# Side-chain substitutions in a minibinder against an ASCH domain-containing protein

The target is an ASCH domain-containing protein, or possibly one domain of it. Its site combines strand, helix and loop segments rich in aromatic and basic side chains. All structures and binding outcomes here are computational predictions, and none has been measured experimentally.

Target sequence: MADLHLALKGEYFDAIKAGTKTEEYRLCTPYWMKRLASPFGLYDRIVLTRGYPHHDDADRRLVLPWQGYTIKQITHPHFGPDPVTVYAIGVRIDDMGHR

Starting binder, 94 residues: GPRITIRLAEVDGEPYVVIEQADGTEIILALDNLVDDPENLTAEAWREGDDYRAELEDPNGDTVEINFSPGQKISELPEDAELTVSEEPIYEVN

Structure prediction before any mutation:
């Protein structure tokens, strides 16, 4: 089993770490289908980073259990004015350690 | 600065960066969701202790911080993917 690594823009990473953002979106493209759909998407954990820090920079890394994803249609300024179909990857943090 | 070359690249239209080190070791990283304008990045790099730091910046002022050790090999290239690498580096120190 492997970890899914996602490097994020700082504001998205910070919101996830603060607990205010609980899903991370990726367009349903062939690239993301390969990374997320079975048999390729068997992950134990998701590792989120603020950019690409050193492995020992704990402030810029957040390790979560793999929570799966859903497929949903959203409208979001980042993706333009029309609805798009996304993988909505769960990035909810554990209350015990990440607030 | 560190003896590296940084080039922009893509896989299936998705933005990547390739950092080639002096020993030929490559670091291949996805830029998806890290900057708004990944096609117009500038780059700087420094030594930071025993390691290297690169910063990529787009015209909107968004930055990506990349930290790595000399000789470190990292690849986010999907299996069997074809990487298309720009001929012109955005950073080059020989």
């Amino acid at each position: 089993m492997a970890d899914l690594h996602l490097a994020l823009k700082g504001e998205y990473f910070d919101a996830i770490k603060a607990g205010t953002k609980t899903e991370e979106y990726r367009l349903c493209t062939p690239y993301w289908m390969k990374r997320l759909a079975s048999p390729f998407g068997l992950y134990d954990r998701i590792v989120l980073t603020r950019g690409y820090p050193h492995h020992d920079d704990a402030d810029r890394r957040l390790v979560l259990p793999w929570q799966g994803y859903t497929i949903k249609q959203i409208t979001h300024p980042h993706f333009g004015p029309d609805p798009v179909t996304v993988y909505a990857i769960g990035v909810r943090i554990d209350d015990m350690g990440h607030r | 600065g560190p003896r590296i070359t940084i080039r922009l690249a893509e896989v299936d239209g998705e933005p990547y960066v390739v950092i080639e080190q002096a020993d030929g070791t490559e670091i291949i990283l996805a830029l998806d969701n890290l900057v708004d304008d990944p096609e117009n990045l500038t780059a700087e790099a420094w030594r930071e202790g025993d390691d290297y730091r690169a910063e990529l910046e787009d015209p909107n002022g968004d930055t990506v911080e990349i930290n790595f050790s000399p000789g470190q090999k990292i690849s986010e290239l999907p299996e069997d993917a074809e990487l298309t690498v720009s001929e012109e580096p955005i950073y080059e120190v020989n």

Initially, binder residues Leu29, Leu34, Ile66 and Glu76 surround target Tyr52, whose backbone pairs with those of binder Glu65 and Asn67. Binder Asp32 forms a salt bridge with target Arg26, as do Asp36 and Asp62 with target Lys9. Each design is built on the best design so far, initially this one.

## Leu29Ile, Asn33Asp and Asn67Ser

Carrying isoleucine in place of Leu29, aspartate in place of Asn33 and serine in place of Asn67, the binder is predicted to interact far more weakly than the starting design. The original residues reach target Tyr52, Arg26 and His54, respectively, among others. No reliable complex emerges, so the loss cannot be traced to one contact.

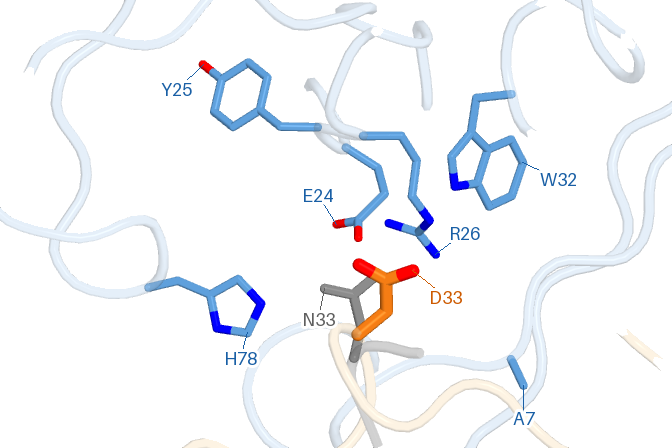
Aspartate (new, orange) in place of Asn33 (old, gray), near target Arg26 and His78 (blue). Each close-up shows one of several predicted models, with close polar atoms joined by dashes; the discussion ignores those that don't recur across predictions.

## Asn33Lys, Glu48Ala and Asp51Glu

When lysine is introduced in place of Asn33, alanine in place of Glu48 and glutamate in place of Asp51, the predicted complex is weaker. Asn33 and Asp51 normally hydrogen-bond to target His78 and His54, respectively, while Glu48 has no steady partner. Lysine may be unwelcome beside target Arg26, although the new geometry is uncertain.

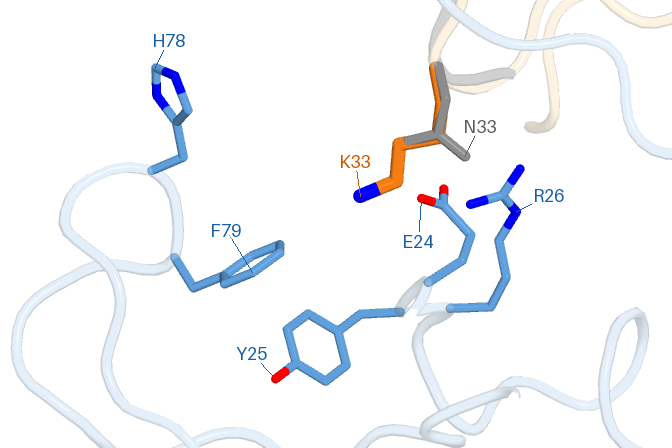
Lysine in place of Asn33, near target Glu24, Arg26 and His78.

## Glu79Gln

Glutamine in place of Glu79 appears inconsequential for predicted binding. This loop position goes from grazing target Lys34 to making a backbone hydrogen bond with it, and binder Val11 gains contact with target Tyr31. These additions bring no evident advantage, and the substitution is not kept.

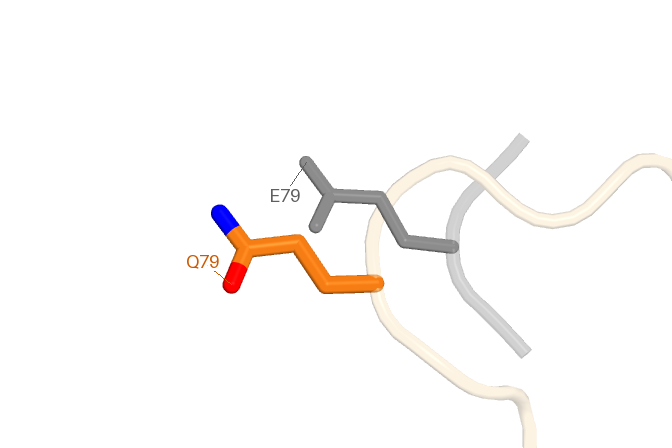
Glutamine in place of Glu79, with no target residue near enough to draw.

## Leu34Phe

Against the best design so far, the variant with phenylalanine in place of Leu34 loses on predicted affinity. The leucine extends from a binder loop to lie among target Ala7, Leu8 and Tyr52. A larger, rigid ring may fit this space less well, though the variant cannot be placed with confidence.

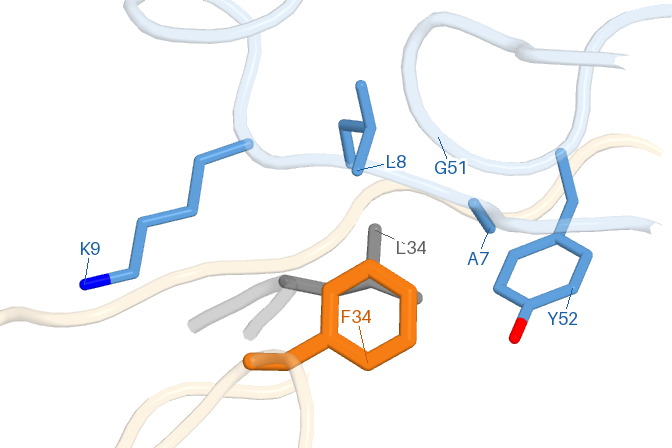
Phenylalanine in place of Leu34, near target Ala7, Leu8 and Tyr52.

## Leu29Ile and Asn67Ser

Carrying isoleucine in place of Leu29 and serine in place of Asn67, the binder forms a weaker modelled interaction. Leu29 ordinarily rests against target Tyr52, and Asn67 against target Pro53 and His54. Serine might be too short for that packing, but without a dependable structure this remains conjecture.

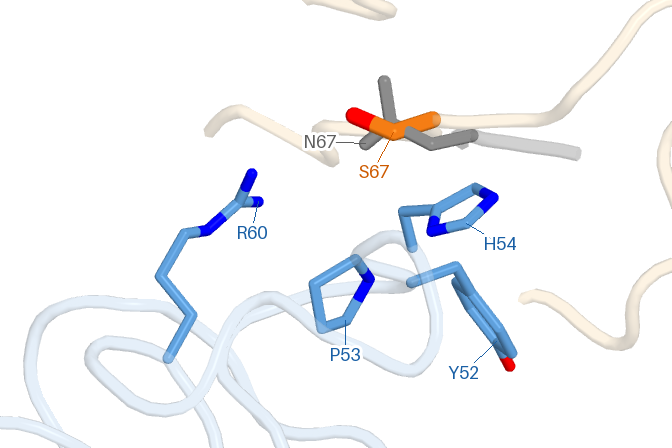
Serine in place of Asn67, near target Pro53, His54 and Arg60.

## Leu29Phe and Asn33Val

With phenylalanine in place of Leu29 and valine in place of Asn33, the computed complex is weaker. Phe29 still meets target Tyr52, but Val33 trades the asparagine's contacts with target Lys9, Arg26 and His78 for packing against target Leu8. The binder shifts, and its Asp36 loses the salt bridge to Lys9. Either substitution could be responsible.

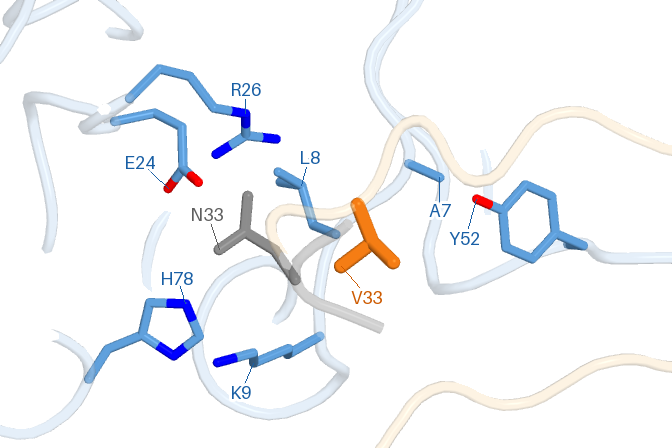
Valine in place of Asn33, near target Leu8, Lys9 and Arg26.

## Leu29Ile

Isoleucine in place of Leu29, on its own, appears detrimental to predicted binding. The leucine contacts target Tyr52, whereas the variant has no well-defined binding mode. Because the two side chains share size and hydrophobic character, shape probably matters at this strand position. This substitution may also have contributed to the earlier losses that include it.

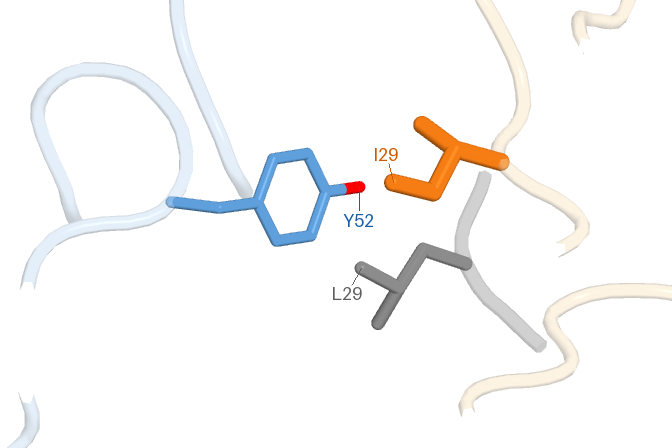
Isoleucine in place of Leu29, beside target Tyr52.

## Ile66Trp

The variant with tryptophan in place of Ile66 loses heavily on predicted affinity. Ile66 lies against target Tyr52, between the two binder residues that pair with that tyrosine's backbone. A bulky indole could disrupt both packing and pairing, although no trustworthy structure is available to show it.

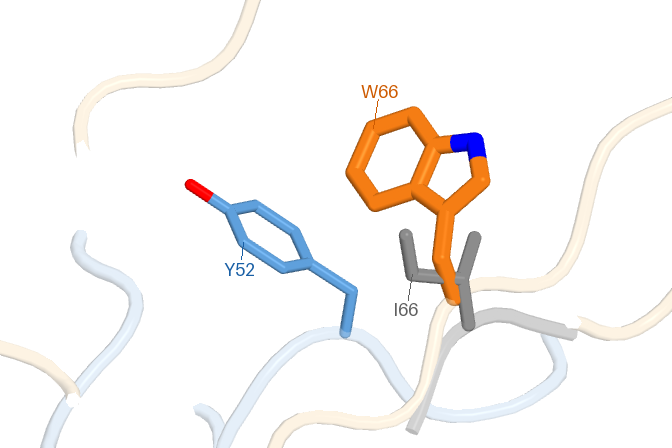
Tryptophan in place of Ile66, beside target Tyr52.

## Glu14Ile, Ala30Met and Asn67Leu

Carrying isoleucine in place of Glu14, methionine in place of Ala30 and leucine in place of Asn67, the binder roughly matches the best design so far in predicted strength. Ile14 and Met30 add packing against target Tyr31. Leu67 keeps the backbone pairing but gives up target Pro53 and Arg60, and binder Asp32 loses its salt bridge. Gains and losses may cancel, and the substitutions are not retained.

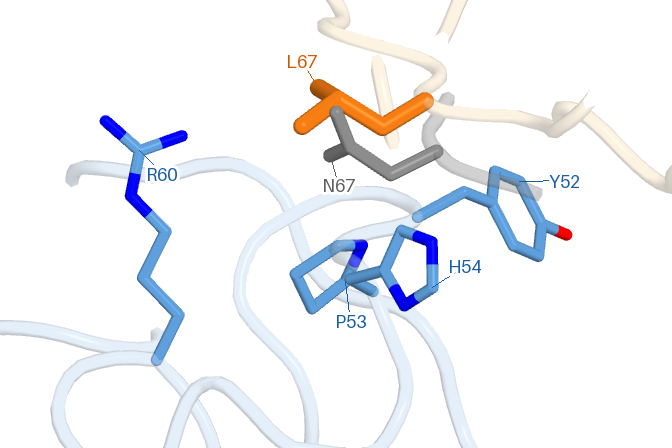
Leucine in place of Asn67, near target Tyr52, Pro53 and His54.

## Tyr52Gln, Glu65Phe and Asn67Tyr

When glutamine is introduced in place of the binder's own Tyr52, phenylalanine in place of Glu65 and tyrosine in place of Asn67, the predicted complex is about as tight. Binder position 52 has no lasting target contact either way. Positions 65 and 67 lose target Arg60 but stay paired with target Tyr52, suggesting that their backbones matter more than the arginine contacts. The starting design stands.

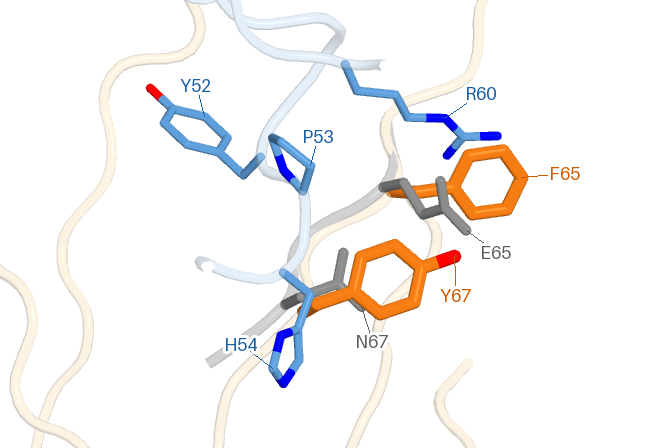
Tyrosine in place of Asn67 and phenylalanine in place of Glu65, near target Tyr52, His54 and Arg60.

## Ala30Pro

Proline in place of Ala30 appears beneficial to predicted binding. This strand residue keeps its backbone hydrogen bond to target Tyr52, while binder Glu76 loses its hydrogen bond and packing there. The contacts do not explain the gain, though proline may hold the backbone in a suitable conformation. Pro30 is carried forward.

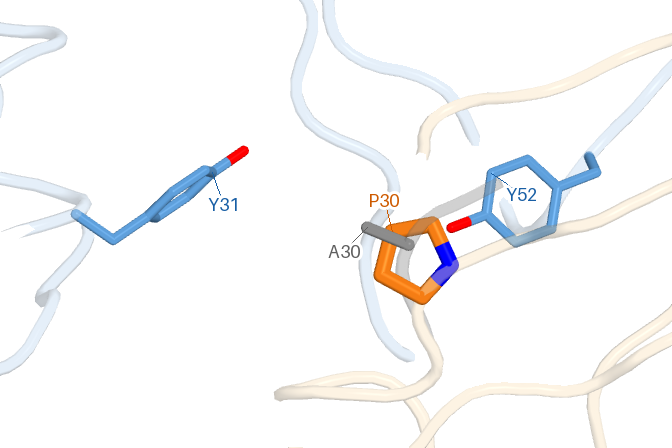
Proline in place of Ala30, near target Tyr31 and Tyr52.

## Leu29Thr, Asn33Thr and Glu65Arg

Against the Pro30 design, the variant with threonine in place of both Leu29 and Asn33 and arginine in place of Glu65 loses greatly on predicted affinity. The replaced residues contact target Tyr52, Arg26 and Arg60, respectively, and the new arrangement is unresolved. One possible contributor is the smaller hydrophobic surface that Thr29 offers the tyrosine.

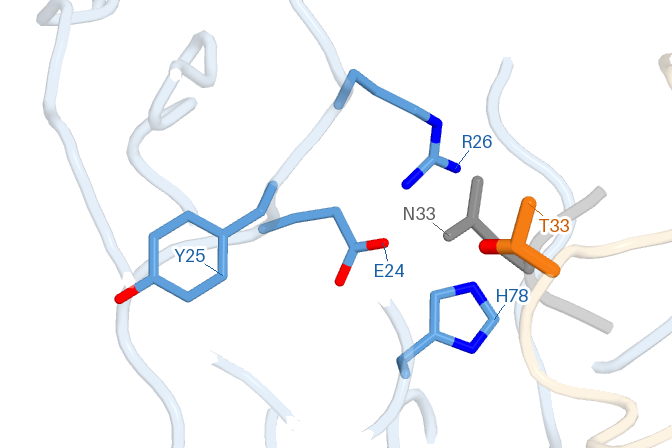
Threonine in place of Asn33, overlaid on the earlier design's pose near target Arg26 and His78.

## Asp32Met, Val64Trp and Asn67Tyr

Carrying methionine in place of Asp32, tryptophan in place of Val64 and tyrosine in place of Asn67, the binder forms a far weaker predicted interaction. Met32 only skims the target, and Tyr67 preserves the asparagine's contacts. Unlike the marginal valine, Trp64 lies against target Ala7, Leu8, Lys9 and Tyr52. The binder shifts and its Leu34 leaves target Ala7 and Leu8, suggesting that the indole competes for that surface.

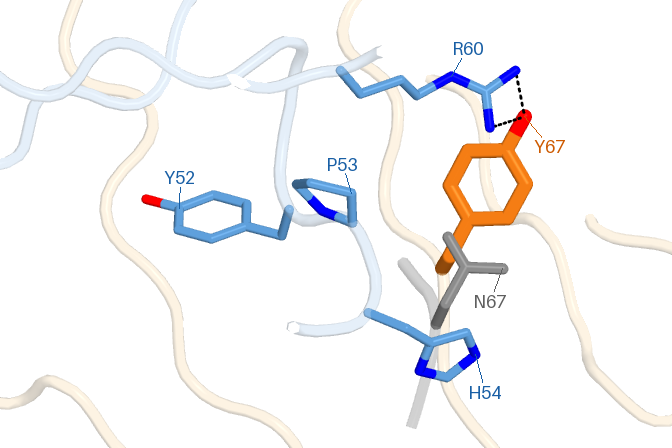
Tyrosine in place of Asn67, near target Pro53, His54 and Arg60.

## Leu34Phe and Asp51Gln

With phenylalanine in place of Leu34 and glutamine in place of Asp51, the modelled complex is weaker. Phe34 keeps the leucine's partners and adds target Lys9, while neighbouring Asn33 loses its backbone bond to that lysine. Gln51 touches target His54 without the aspartate's hydrogen bond. The result agrees with that for Phe34 alone, so extra packing need not mean a better fit.

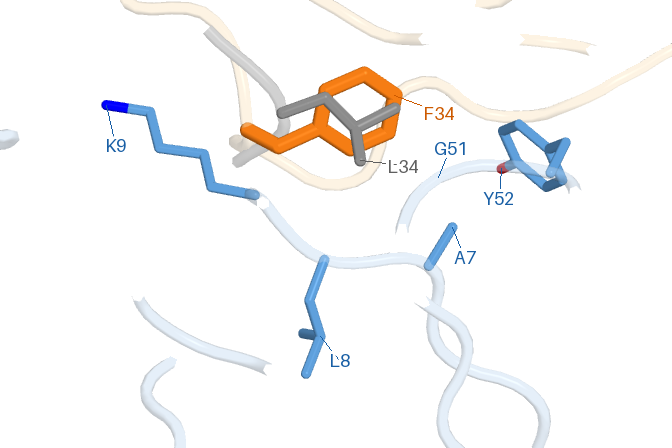
Phenylalanine in place of Leu34, near target Ala7, Lys9 and Tyr52.

## Asn33Asp and Glu65Asp

Aspartate in place of both Asn33 and Glu65 appears detrimental to computed binding. Asp33 retains hydrogen bonds to target Lys9 and His78 but no longer rests against target Arg26. The shorter Asp65 keeps its backbone bonds but loses the packing and salt bridge with target Arg60. Since the Phe65 design tolerates losing that arginine, position 33 is the likelier cause.

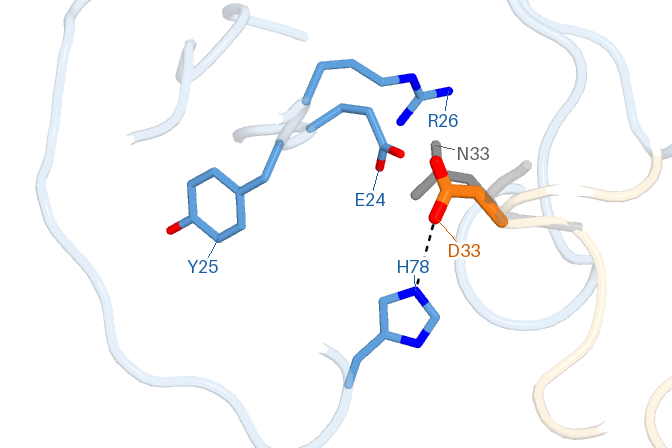
Aspartate in place of Asn33, near target Glu24, Arg26 and His78.

## Leu34Phe and Phe68His

The variant with phenylalanine in place of Leu34 and histidine in place of Phe68 loses by a wide margin on predicted affinity. No credible binding geometry remains to compare with the leucine's fit against target Ala7, Leu8 and Tyr52. Phe68 only brushes target His54, so any added cost from histidine might arise within the binder's own fold.

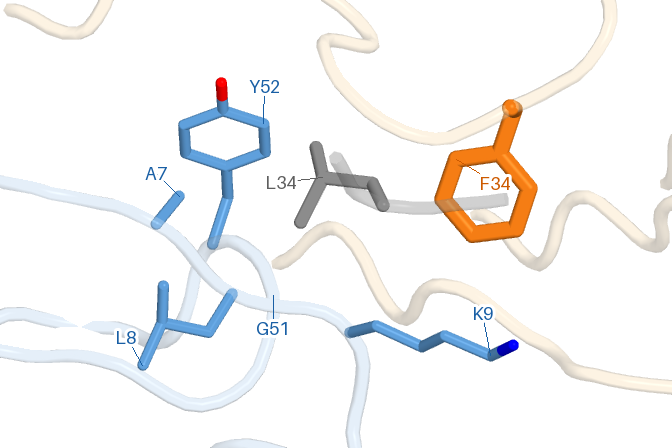
Phenylalanine in place of Leu34, overlaid on the earlier design's pose near target Leu8 and Tyr52.

## Leu29Phe and Leu34Glu

Carrying phenylalanine in place of Leu29 and glutamate in place of Leu34, the binder is expected to interact far more weakly. Both leucines normally contact target Tyr52, and the variant's placement is uncertain. Burying a carboxylate against target Ala7 and Leu8 would plausibly be costly, although Phe29 may contribute too.

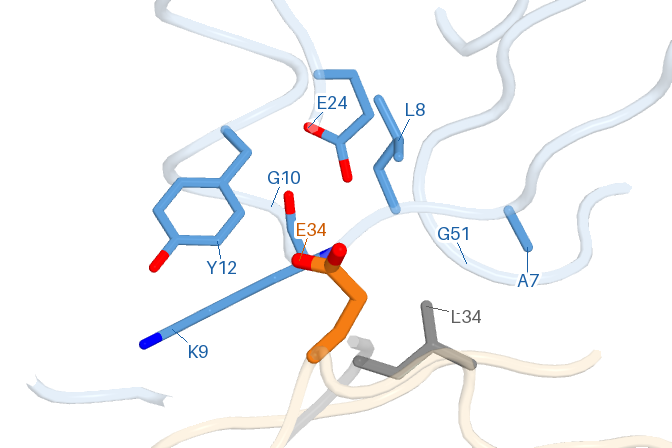
Glutamate in place of Leu34, overlaid on the earlier design's pose near target Ala7, Leu8 and Lys9.

## Leu8Pro, Glu65Lys and Gln72Glu

When proline is introduced in place of binder Leu8, lysine in place of Glu65 and glutamate in place of Gln72, the predicted complex is tighter. Position 8 has no steady target contact, and position 72 exchanges a glancing contact with target His54 for one with His55. Lys65 keeps its backbone pairing but loses target Arg60, and binder Asn33 loses its backbone bond to target Lys9. Binder Val11 and Asp32 gain packing against target Tyr31 and Trp32, respectively. These mixed changes offer no clear explanation, and all three substitutions are carried forward.

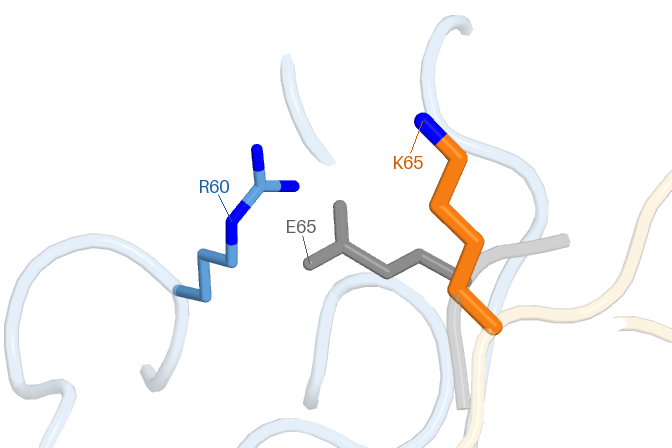
Lysine in place of Glu65, near target Arg60.

## Trp46Arg and Glu76Leu

Arginine in place of Trp46, together with leucine in place of Glu76, appears beneficial to predicted binding. Neither residue at position 46 engages the target steadily, but Leu76 settles against target His5 and Tyr52, which the glutamate scarcely reaches. Binder Asp32 gains a hydrogen bond to the backbone of target Ala7, while Asp36 loses its salt bridge. Added nonpolar cover for the tyrosine is a plausible explanation, though neither substitution is tested alone. Both are kept.

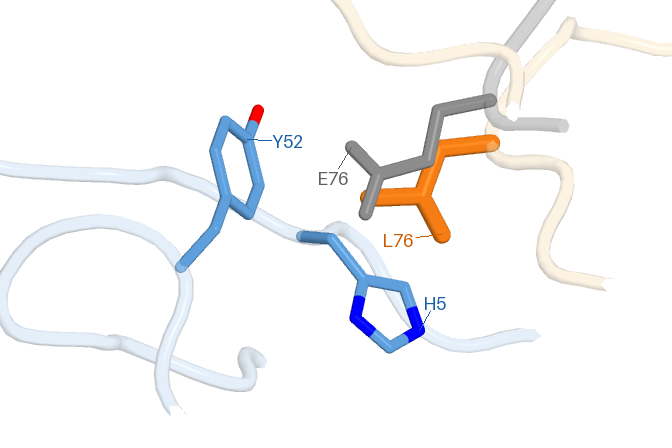
Leucine in place of Glu76, near target His5 and Tyr52.

## The resulting design and the target's preferences

The best design overall carries Pro8, Pro30, Arg46, Lys65, Glu72 and Leu76. It is predicted to bind far better than the starting design, with a confidently modelled interface.

Final sequence: GPRITIRPAEVDGEPYVVIEQADGTEIILPLDNLVDDPENLTAEARREGDDYRAELEDPNGDTVKINFSPGEKISLLPEDAELTVSEEPIYEVN

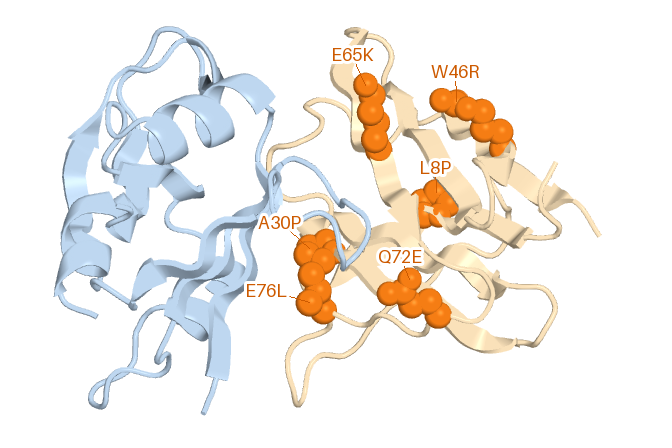
The final complex, with the target pale blue, the binder pale orange and side chains that differ from the start as orange spheres.

The predictions favor a binder that surrounds target Tyr52 with aliphatic side chains: leucine at 29 and 34, isoleucine at 66 and probably leucine at 76. Proline is favored at 30, the only gain traced to a single substitution. Binder positions 65 and 67 supply backbone pairing with the same tyrosine and accept several side chains, with no apparent need for a salt bridge to target Arg60. Around this center, binder Tyr16 meets target Tyr31, Asp32 and Asp62 complement target Arg26 and Lys9, and the neutral Asn33 lies against Arg26.

The predictions disfavor isoleucine at 29, phenylalanine at 34 and tryptophan at 66, each detrimental alone. Designs that replace Asn33, put polar residues at 29 or 34, or add tryptophan at 64 also fare worse, although those changes occur only in combinations. Overall, the modelled target appears to reward a close aliphatic fit around its Tyr52 more than added bulk.